Target, a putative acyl-CoA N-acyltransferase from Gammaproteobacteria: MQVSLKPMNEEKFREYLNLAIPTYTKNNIESGRWDENGSLEKSKKEYDHLLPEGLESKNNYLFNVIEHNNNNNVGYIWVKVDSKSAFIYDIGIFEDYRRKGYAKSALNLIEGVVAKLGVTSIGLHVFHQNSGAQDLYNNLGYQVVSHNMCKVIST

Starting nanobody, numbered sequentially along the chain: QVQLQESGGGLVQAGGSLRLSCAASGSISSFSSMDWDRQAPGKQRELVATIFTDGDTVYADSVKGRFTISRDNAKNTVYLQMNSLKPEDTAVYYCNAVKLIAPNNPINYWGQGTQVTVSS

The two are predicted to dock like this:
């Protein structure tokens, strides 16, 4: 299946943030990083910190994933480049378009995009409980470089 | 390696005031946020106040109008001014700083905590 990566415009960026910020908030509550009090504002401020000039933020590249059959916007990918390294800050396929290979295609395309910028390595972070995404990344040749672990201590 | 040290806790009568300090061993301007949390015996830790890099703040409902978070970047210190203290404010108060290098990769620094006890 054919997709392409299209740079976000300001309208699509606003739409992305309206989706991404609540999702990021929920994930941080569920992982135990935040309680619900003030969490949405924390999420907004973290996005402002990461993208201080929005779409114009240096070395940040934000794309929509466009499928070619009907020209639908099916998802998004955000990558940060630092010299010879790139890091996928966010990737997602909208619910109605999942399980059609679009995420795999977007991940393959972003490698080409950052390679043209002189990048020689690309990384990402995935939560432990997201086994489907972990399988996808393993199949694409990503290797685990670290684990972040914790233990609850009895009182 | 950033170290956080809280001070200013103690025993105070209800209606009184305390000022907590959290001194950082490095620049606090690089953190995306700094928090005061508290934990009373037998309760879960809860957020008290947050200050962001732009100076905006968030407070728990239970402390709004009584507590003020502030910072002094030159001294690498965050403060919590606690006024009109109540017995239910009794807890260990913790300073937390977040260094955000990627959306899914925060680094959290925690202080050791300082005890606040409010007598009725």
């Amino acid at each position: 299946m054919q997709v392409s990566l299209k740079p976000m415009n300001e309208e699509k960026f606003r739409e992305y943030l309206n989706l991404a910020i609540p999702t990021y908030t929920k994930n941080n509550i569920e992982s135990g990083r935040w309680d619900e009090n003030g969490s949405l504002e924390k999420s907004k401020k973290e996005y402002d910190h990461l993208l201080p000039e929005g779409l114009e933020s240096k070395n940040n590249y934000l794309f929509n994933v466009i499928e070619h059959n009907n020209n639908n916007n099916v998802g998004y990918i955000w990558v940060k480049v630092d010299s010879k390294s790139a890091f996928i800050y966010d990737i997602g396929i909208f619910e109605d378009y999942r399980r059609k290979g679009y995420a795999k295609s977007a991940l393959n395309l972003i490698e080409g995009v950052v390679a043209k910028l002189g990048v020689t390595s690309i990384g990402l972070h995935v939560f432990h409980q997201n086994s489907g995404a972990q399988d996808l990344y393993n199949n694409l040749g990503y290797q685990v470089v670290s684990h972040n672990m914790c233990k609850v201590i009895s009182t | 390696q950033v170290q956080l040290q809280e001070s200013g806790g103690g025993l105070v009568q209800a209606g009184g005031s305390l000022r907590l300090s959290c001194a950082a061993s490095g620049s606090i301007s690089s953190f995306s946020s700094m928090d005061w949390d508290r934990q009373a015996p037998g309760k879960q830790r809860e957020l008290v106040a947050t200050i962001f890099t732009d100076g905006d703040t968030v407070y728990a409902d239970s402390v709004k109008g009584r507590f003020t978070i502030s910072r002094d970047n030159a001294k690498n210190t965050v403060y919590l001014q606690m006024n009109s203290l109540k017995p239910e404010d009794t807890a260990v108060y913790y300073c937390n700083a977040v260094k955000l290098i990627a959306p899914n990769n925060p680094i959290n620094y925690w202080g050791q905590g300082t005890q606040v006890t409010v007598s009725s």

All structures and binding outcomes described here were predicted by a model, and none was measured experimentally.

## Candidate 1: P103→W

P103→W in CDR3 was predicted to be severely damaging. The proline had nestled against target Y24, L50, W78 and Y89, with a backbone hydrogen bond to Y24. The tryptophan variant could not be placed reliably, suggesting that this hydrophobic pocket suits a compact ring. The starting design remained the running best.

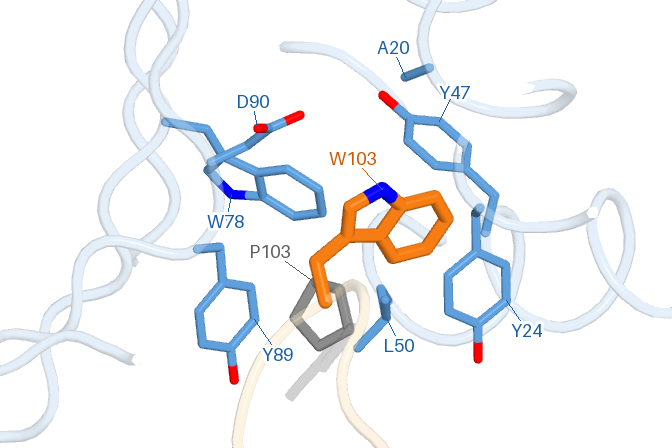
P103→W near target Y24, L50, W78 and Y89, with the old side chain gray, the new one orange and target residues blue. Dashes in these pictures mark polar contacts in a single prediction; the text follows the consensus of the predictions, so the two can differ.

## Candidate 2: F52→V

Predicted affinity decreased sharply with F52→V in CDR2, and the mutation was dropped. The phenylalanine had rested on target E41, K42 and K45, whereas the variant had no dependable binding mode. Valine was probably too short to cover the aliphatic stems of these charged helix residues.

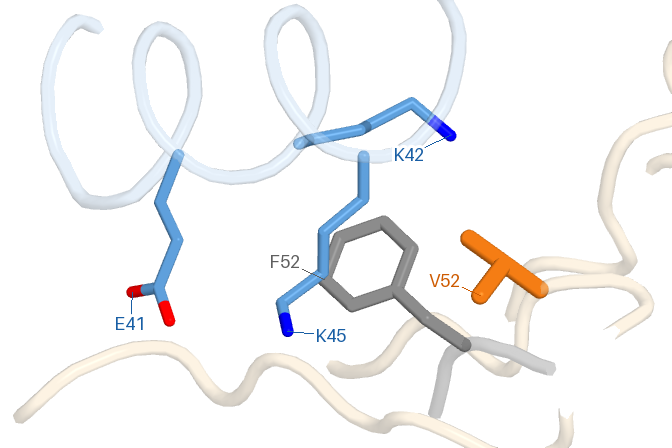
F52→V beside target E41, K42 and K45.

## Candidate 3: P106→Y

With P106→Y in CDR3, predicted binding was much stronger, and this candidate became the running best. Both residues lay against target R33, so the contacts alone did not explain the gain. An aromatic face may offer arginine a cation–π interaction that proline cannot.

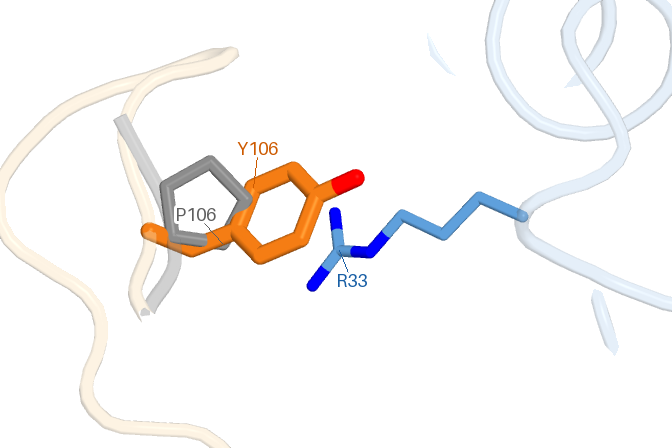
P106→Y beside target R33.

## Candidate 4: N105→F

N105→F in CDR3 was predicted to be tolerated, with essentially no change. The asparagine had no persistent partner, while phenylalanine reached target F87 and H125, and binder A102 also met F87. The added contact brought no evident benefit, so N105 stayed.

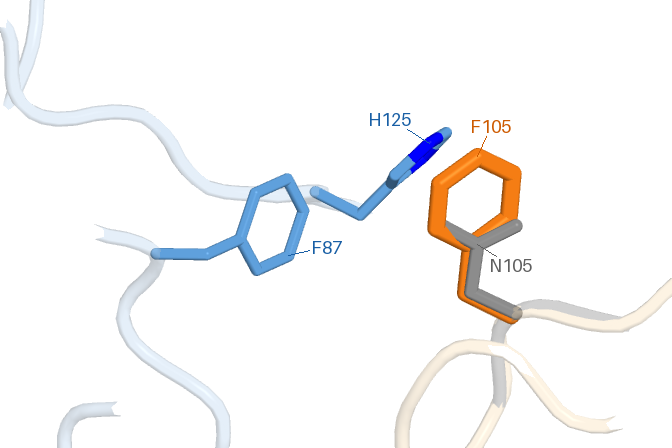
N105→F near target F87 and H125.

## Candidate 5: I101→F and N104→Y

The CDR3 pair I101→F and N104→Y increased predicted affinity, and both entered the running best. Position 101 kept its backbone hydrogen bond to target Y89. Y104 preserved the asparagine's contacts with target Y24 and F127, and additionally lay against and hydrogen-bonded to target N27. That longer reach was a plausible source of the gain, although the mutations were not separated.

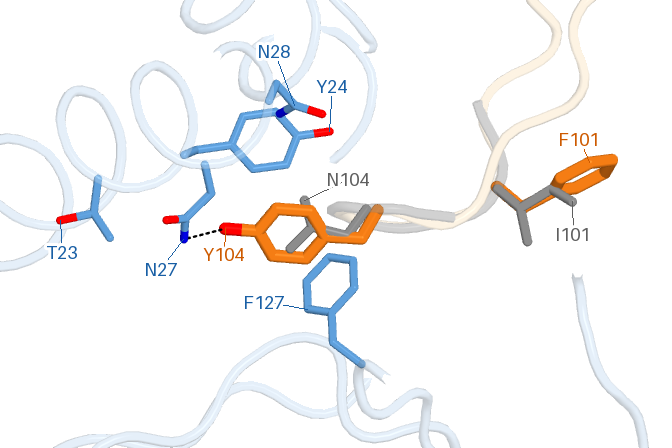
N104→Y, made with I101→F, near target Y24, N27 and F127.

## Candidate 6: F52→Y

F52→Y weakened predicted binding and was not retained. Of target E41, K42 and K45, the new ring touched only K45. Binder D35 also lost its salt bridge to K42, while binder T50 and V58 parted from K42 and E41, respectively. The added hydroxyl apparently disturbed the fit along this helix.

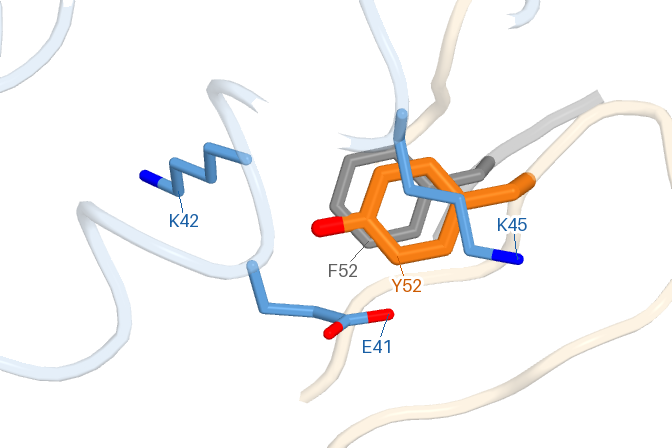
F52→Y beside target E41, K42 and K45.

## Candidate 7: D35→S and A102→S

Combining D35→S in CDR1 with A102→S in CDR3 was predicted to be highly damaging, and neither was kept. S35 found no stable partner to replace the salt bridge with target K42, and binder T50 and F52 lost contact with K42 and E41, respectively. S102 still touched target Y89, as alanine had. The missing charge pair seemed the likelier cause, though a cost from serine at 102 could not be excluded.

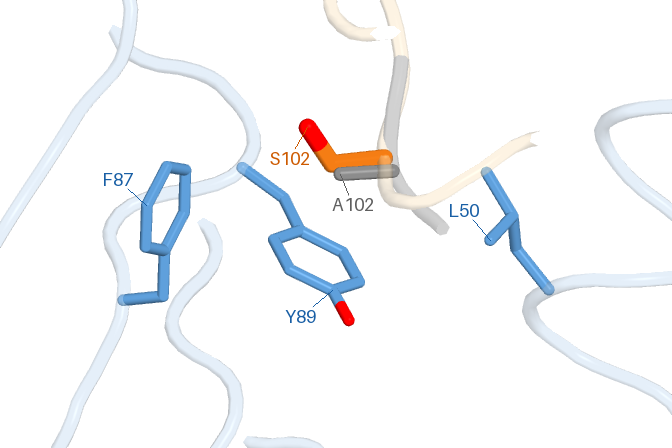
A102→S near target L50, F87 and Y89.

## Candidate 8: Y104→S and Y106→R

Predicted binding was far weaker after Y104→S and Y106→R, leaving the running best unchanged. S104 exchanged the tyrosine's contacts with target Y24, N27 and F127 for a backbone hydrogen bond to target H125. R106 left target R33 for Y24 and N28, forming a salt bridge with target E46 but approaching the like-charged K42. The nanobody shifted, and binder D54 lost its salt bridge to target K45. The new polar interactions apparently could not replace what the rings had provided.

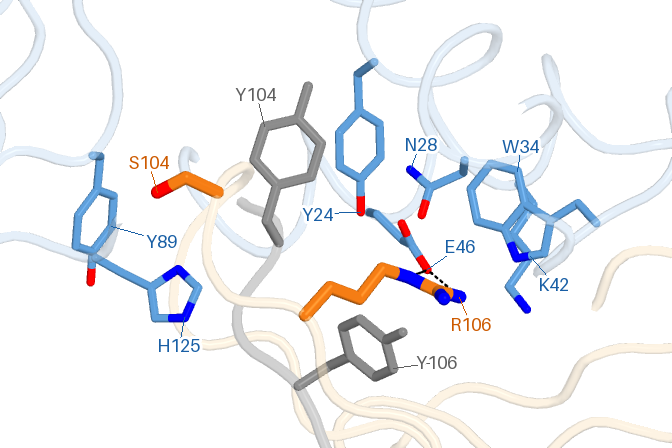
Y104→S and Y106→R near target Y24, N28, K42, E46 and H125.

## Candidate 9: S32→H and L100→F

S32→H in CDR1 together with L100→F in CDR3 was predicted to be advantageous, and both were carried forward. H32 lay against target K45 and E46, whereas serine had touched H49. F100 kept the leucine's partners, target E46, H49 and L50, perhaps covering them more fully.

Elsewhere, binder L47 and A60 reached target N37, Y104 reached target N28, and binder D56 no longer sat near the like-charged target E41. F52 lost contact with E41, and F101 lost its backbone hydrogen bond to target Y89. The gain could not be assigned to either mutation alone.

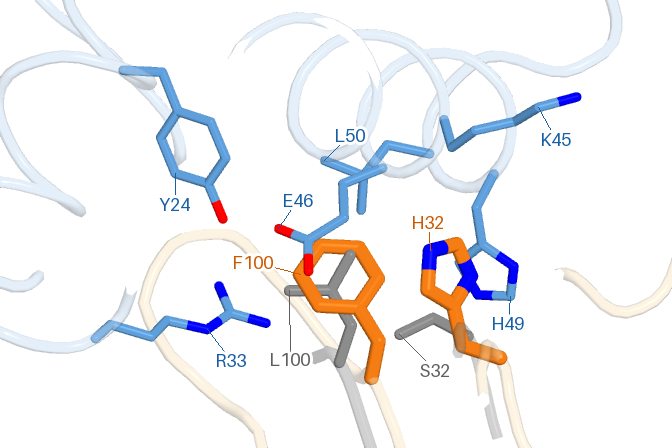
S32→H and L100→F near target K45, E46, H49 and L50.

## Candidate 10: D35→G

D35→G caused a large decrease in predicted affinity and was discarded. It removed the carboxylate that paired with target K42, and no reliable complex emerged. Like candidate 7, this pointed to the importance of that salt bridge, although glycine might also have loosened the binder's backbone.

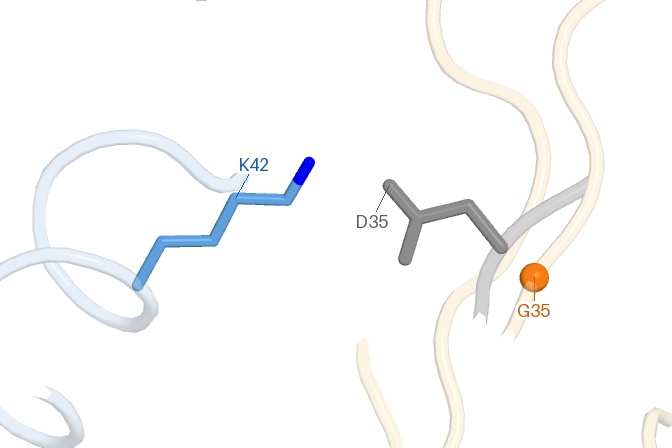
D35→G beside target K42, with the variant overlaid on the earlier design's pose.

## Candidate 11: F52→Y and Y104→F

Together, F52→Y and Y104→F made predicted binding much weaker, and the running best stood. The nanobody changed position, with Y52 leaving target K42 and K45 for E46, to which it hydrogen-bonded, and H49. F104 still touched target Y24 and N27 and gained T23 and D90, but lost N28, H125, F127 and the hydrogen bond to N27. Because F52→Y had been unfavorable alone, the cost of removing the hydroxyl at 104 remained uncertain.

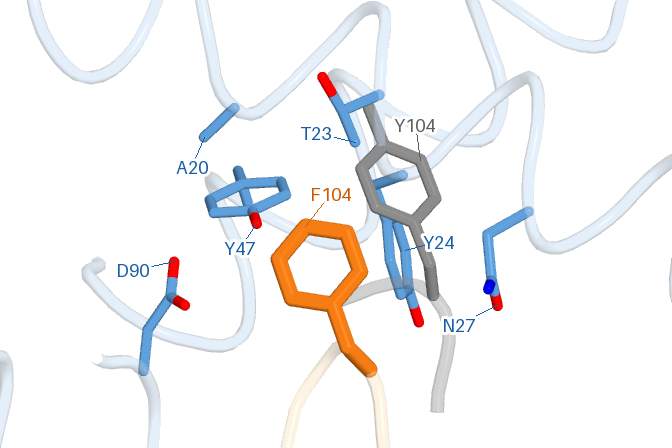
Y104→F near target T23, Y24, N27 and D90, with the old binder overlaid on the new pose.

## Candidate 12: Y104→R

For Y104→R, the predicted effect was severely damaging, so tyrosine stayed. Its ring had sat among target Y24, N27, N28, H125 and F127, whereas the arginine variant yielded no trustworthy placement. A flexible, charged side chain was probably a poor match for these aromatic and neutral polar neighbors.

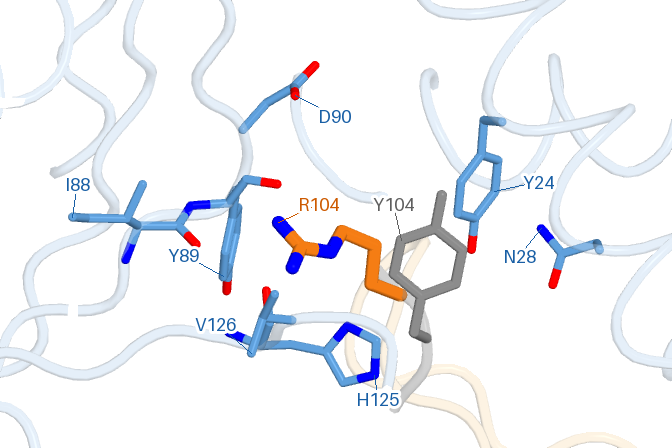
Y104→R near target Y24, N28 and H125, with the variant overlaid on the earlier design's pose.

## Candidate 13: F52→Y and F100→L

Predicted affinity decreased steeply when F52→Y accompanied the reversion F100→L, and neither was adopted. L100 retained target E46, H49 and L50, and F101 regained its backbone hydrogen bond to target Y89. However, Y52 touched only target K45, and the salt bridge from binder D35 to target K42 disappeared, as in candidate 6. Binder L47 also lost its hold on target D35 and N37. The recurring pattern implicated Y52 but left the reversion's share unresolved.

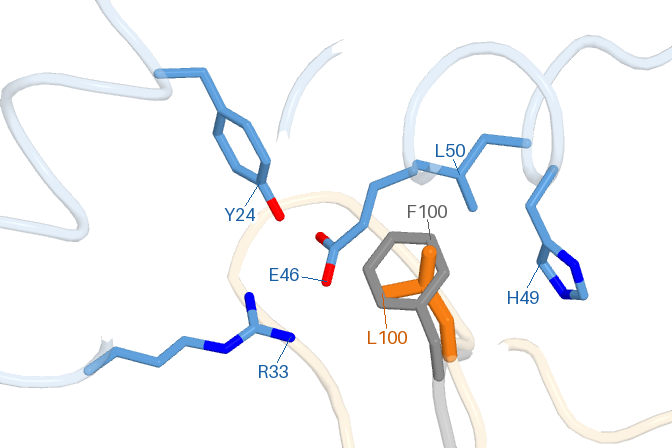
F100→L near target E46, H49 and L50.

## Candidate 14: H32→S and Y104→G

H32→S with Y104→G gave weaker predicted binding and did not replace the running best. S32 gave up target K45 and E46 without finding a lasting partner. G104 lost the tyrosine's contacts around target Y24 and N27, making only a backbone hydrogen bond to target N148. Either loss could have contributed. The decline was milder than with Y104→R, perhaps because an empty site was easier to accommodate than a bulky charge.

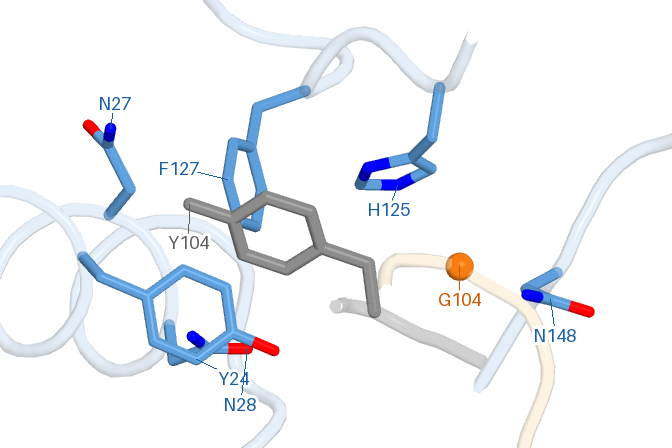
Y104→G near target Y24, N27, N28, H125, F127 and N148.

## Candidate 15: D54→I

D54→I in CDR2 was predicted to be strongly damaging and was set aside. The aspartate had formed a salt bridge with target K45, which isoleucine cannot do, and the model found no convincing arrangement for the variant. Binder D56, which also paired with K45, seemingly could not compensate.

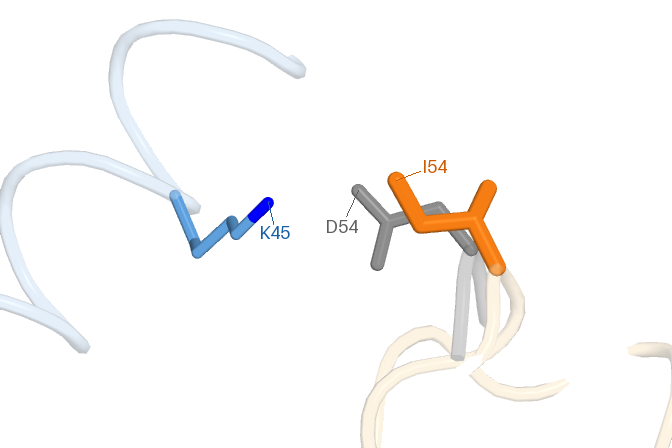
D54→I beside target K45, with the variant overlaid on the earlier design's pose.

## Final design and target preferences

Candidate 9 was the overall best, carrying S32→H, L100→F, I101→F, N104→Y and P106→Y. Its interface was confidently modelled, and its predicted binding was far stronger than that of the starting design.

Final sequence: QVQLQESGGGLVQAGGSLRLSCAASGSISSFHSMDWDRQAPGKQRELVATIFTDGDTVYADSVKGRFTISRDNAKNTVYLQMNSLKPEDTAVYYCNAVKFFAPYNYINYWGQGTQVTVSS

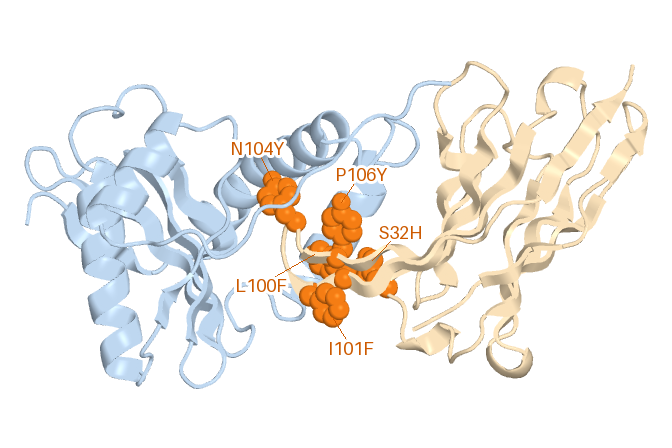
The final complex, with the target pale blue, the binder pale orange and side chains that differ from the start shown as orange spheres.

Along the target helix bearing K42 and K45, the predictions favored acidic partners, binder D35 for K42 and D54 for K45, with F52 lying across both lysine stems. In CDR3, they favored compact P103 against target L50 and Y89, Y106 against target R33, and Y104 among target Y24, N27, N28, H125 and F127. H32 and F100 near target E46 were supported only as a pair, and F101 only alongside Y104. Phenylalanine at binder position 105 offered no advantage.

The predictions argued against removing the acid at binder position 35 or 54, placing valine or tyrosine at 52, introducing tryptophan at 103, or replacing the ring at 104 with arginine.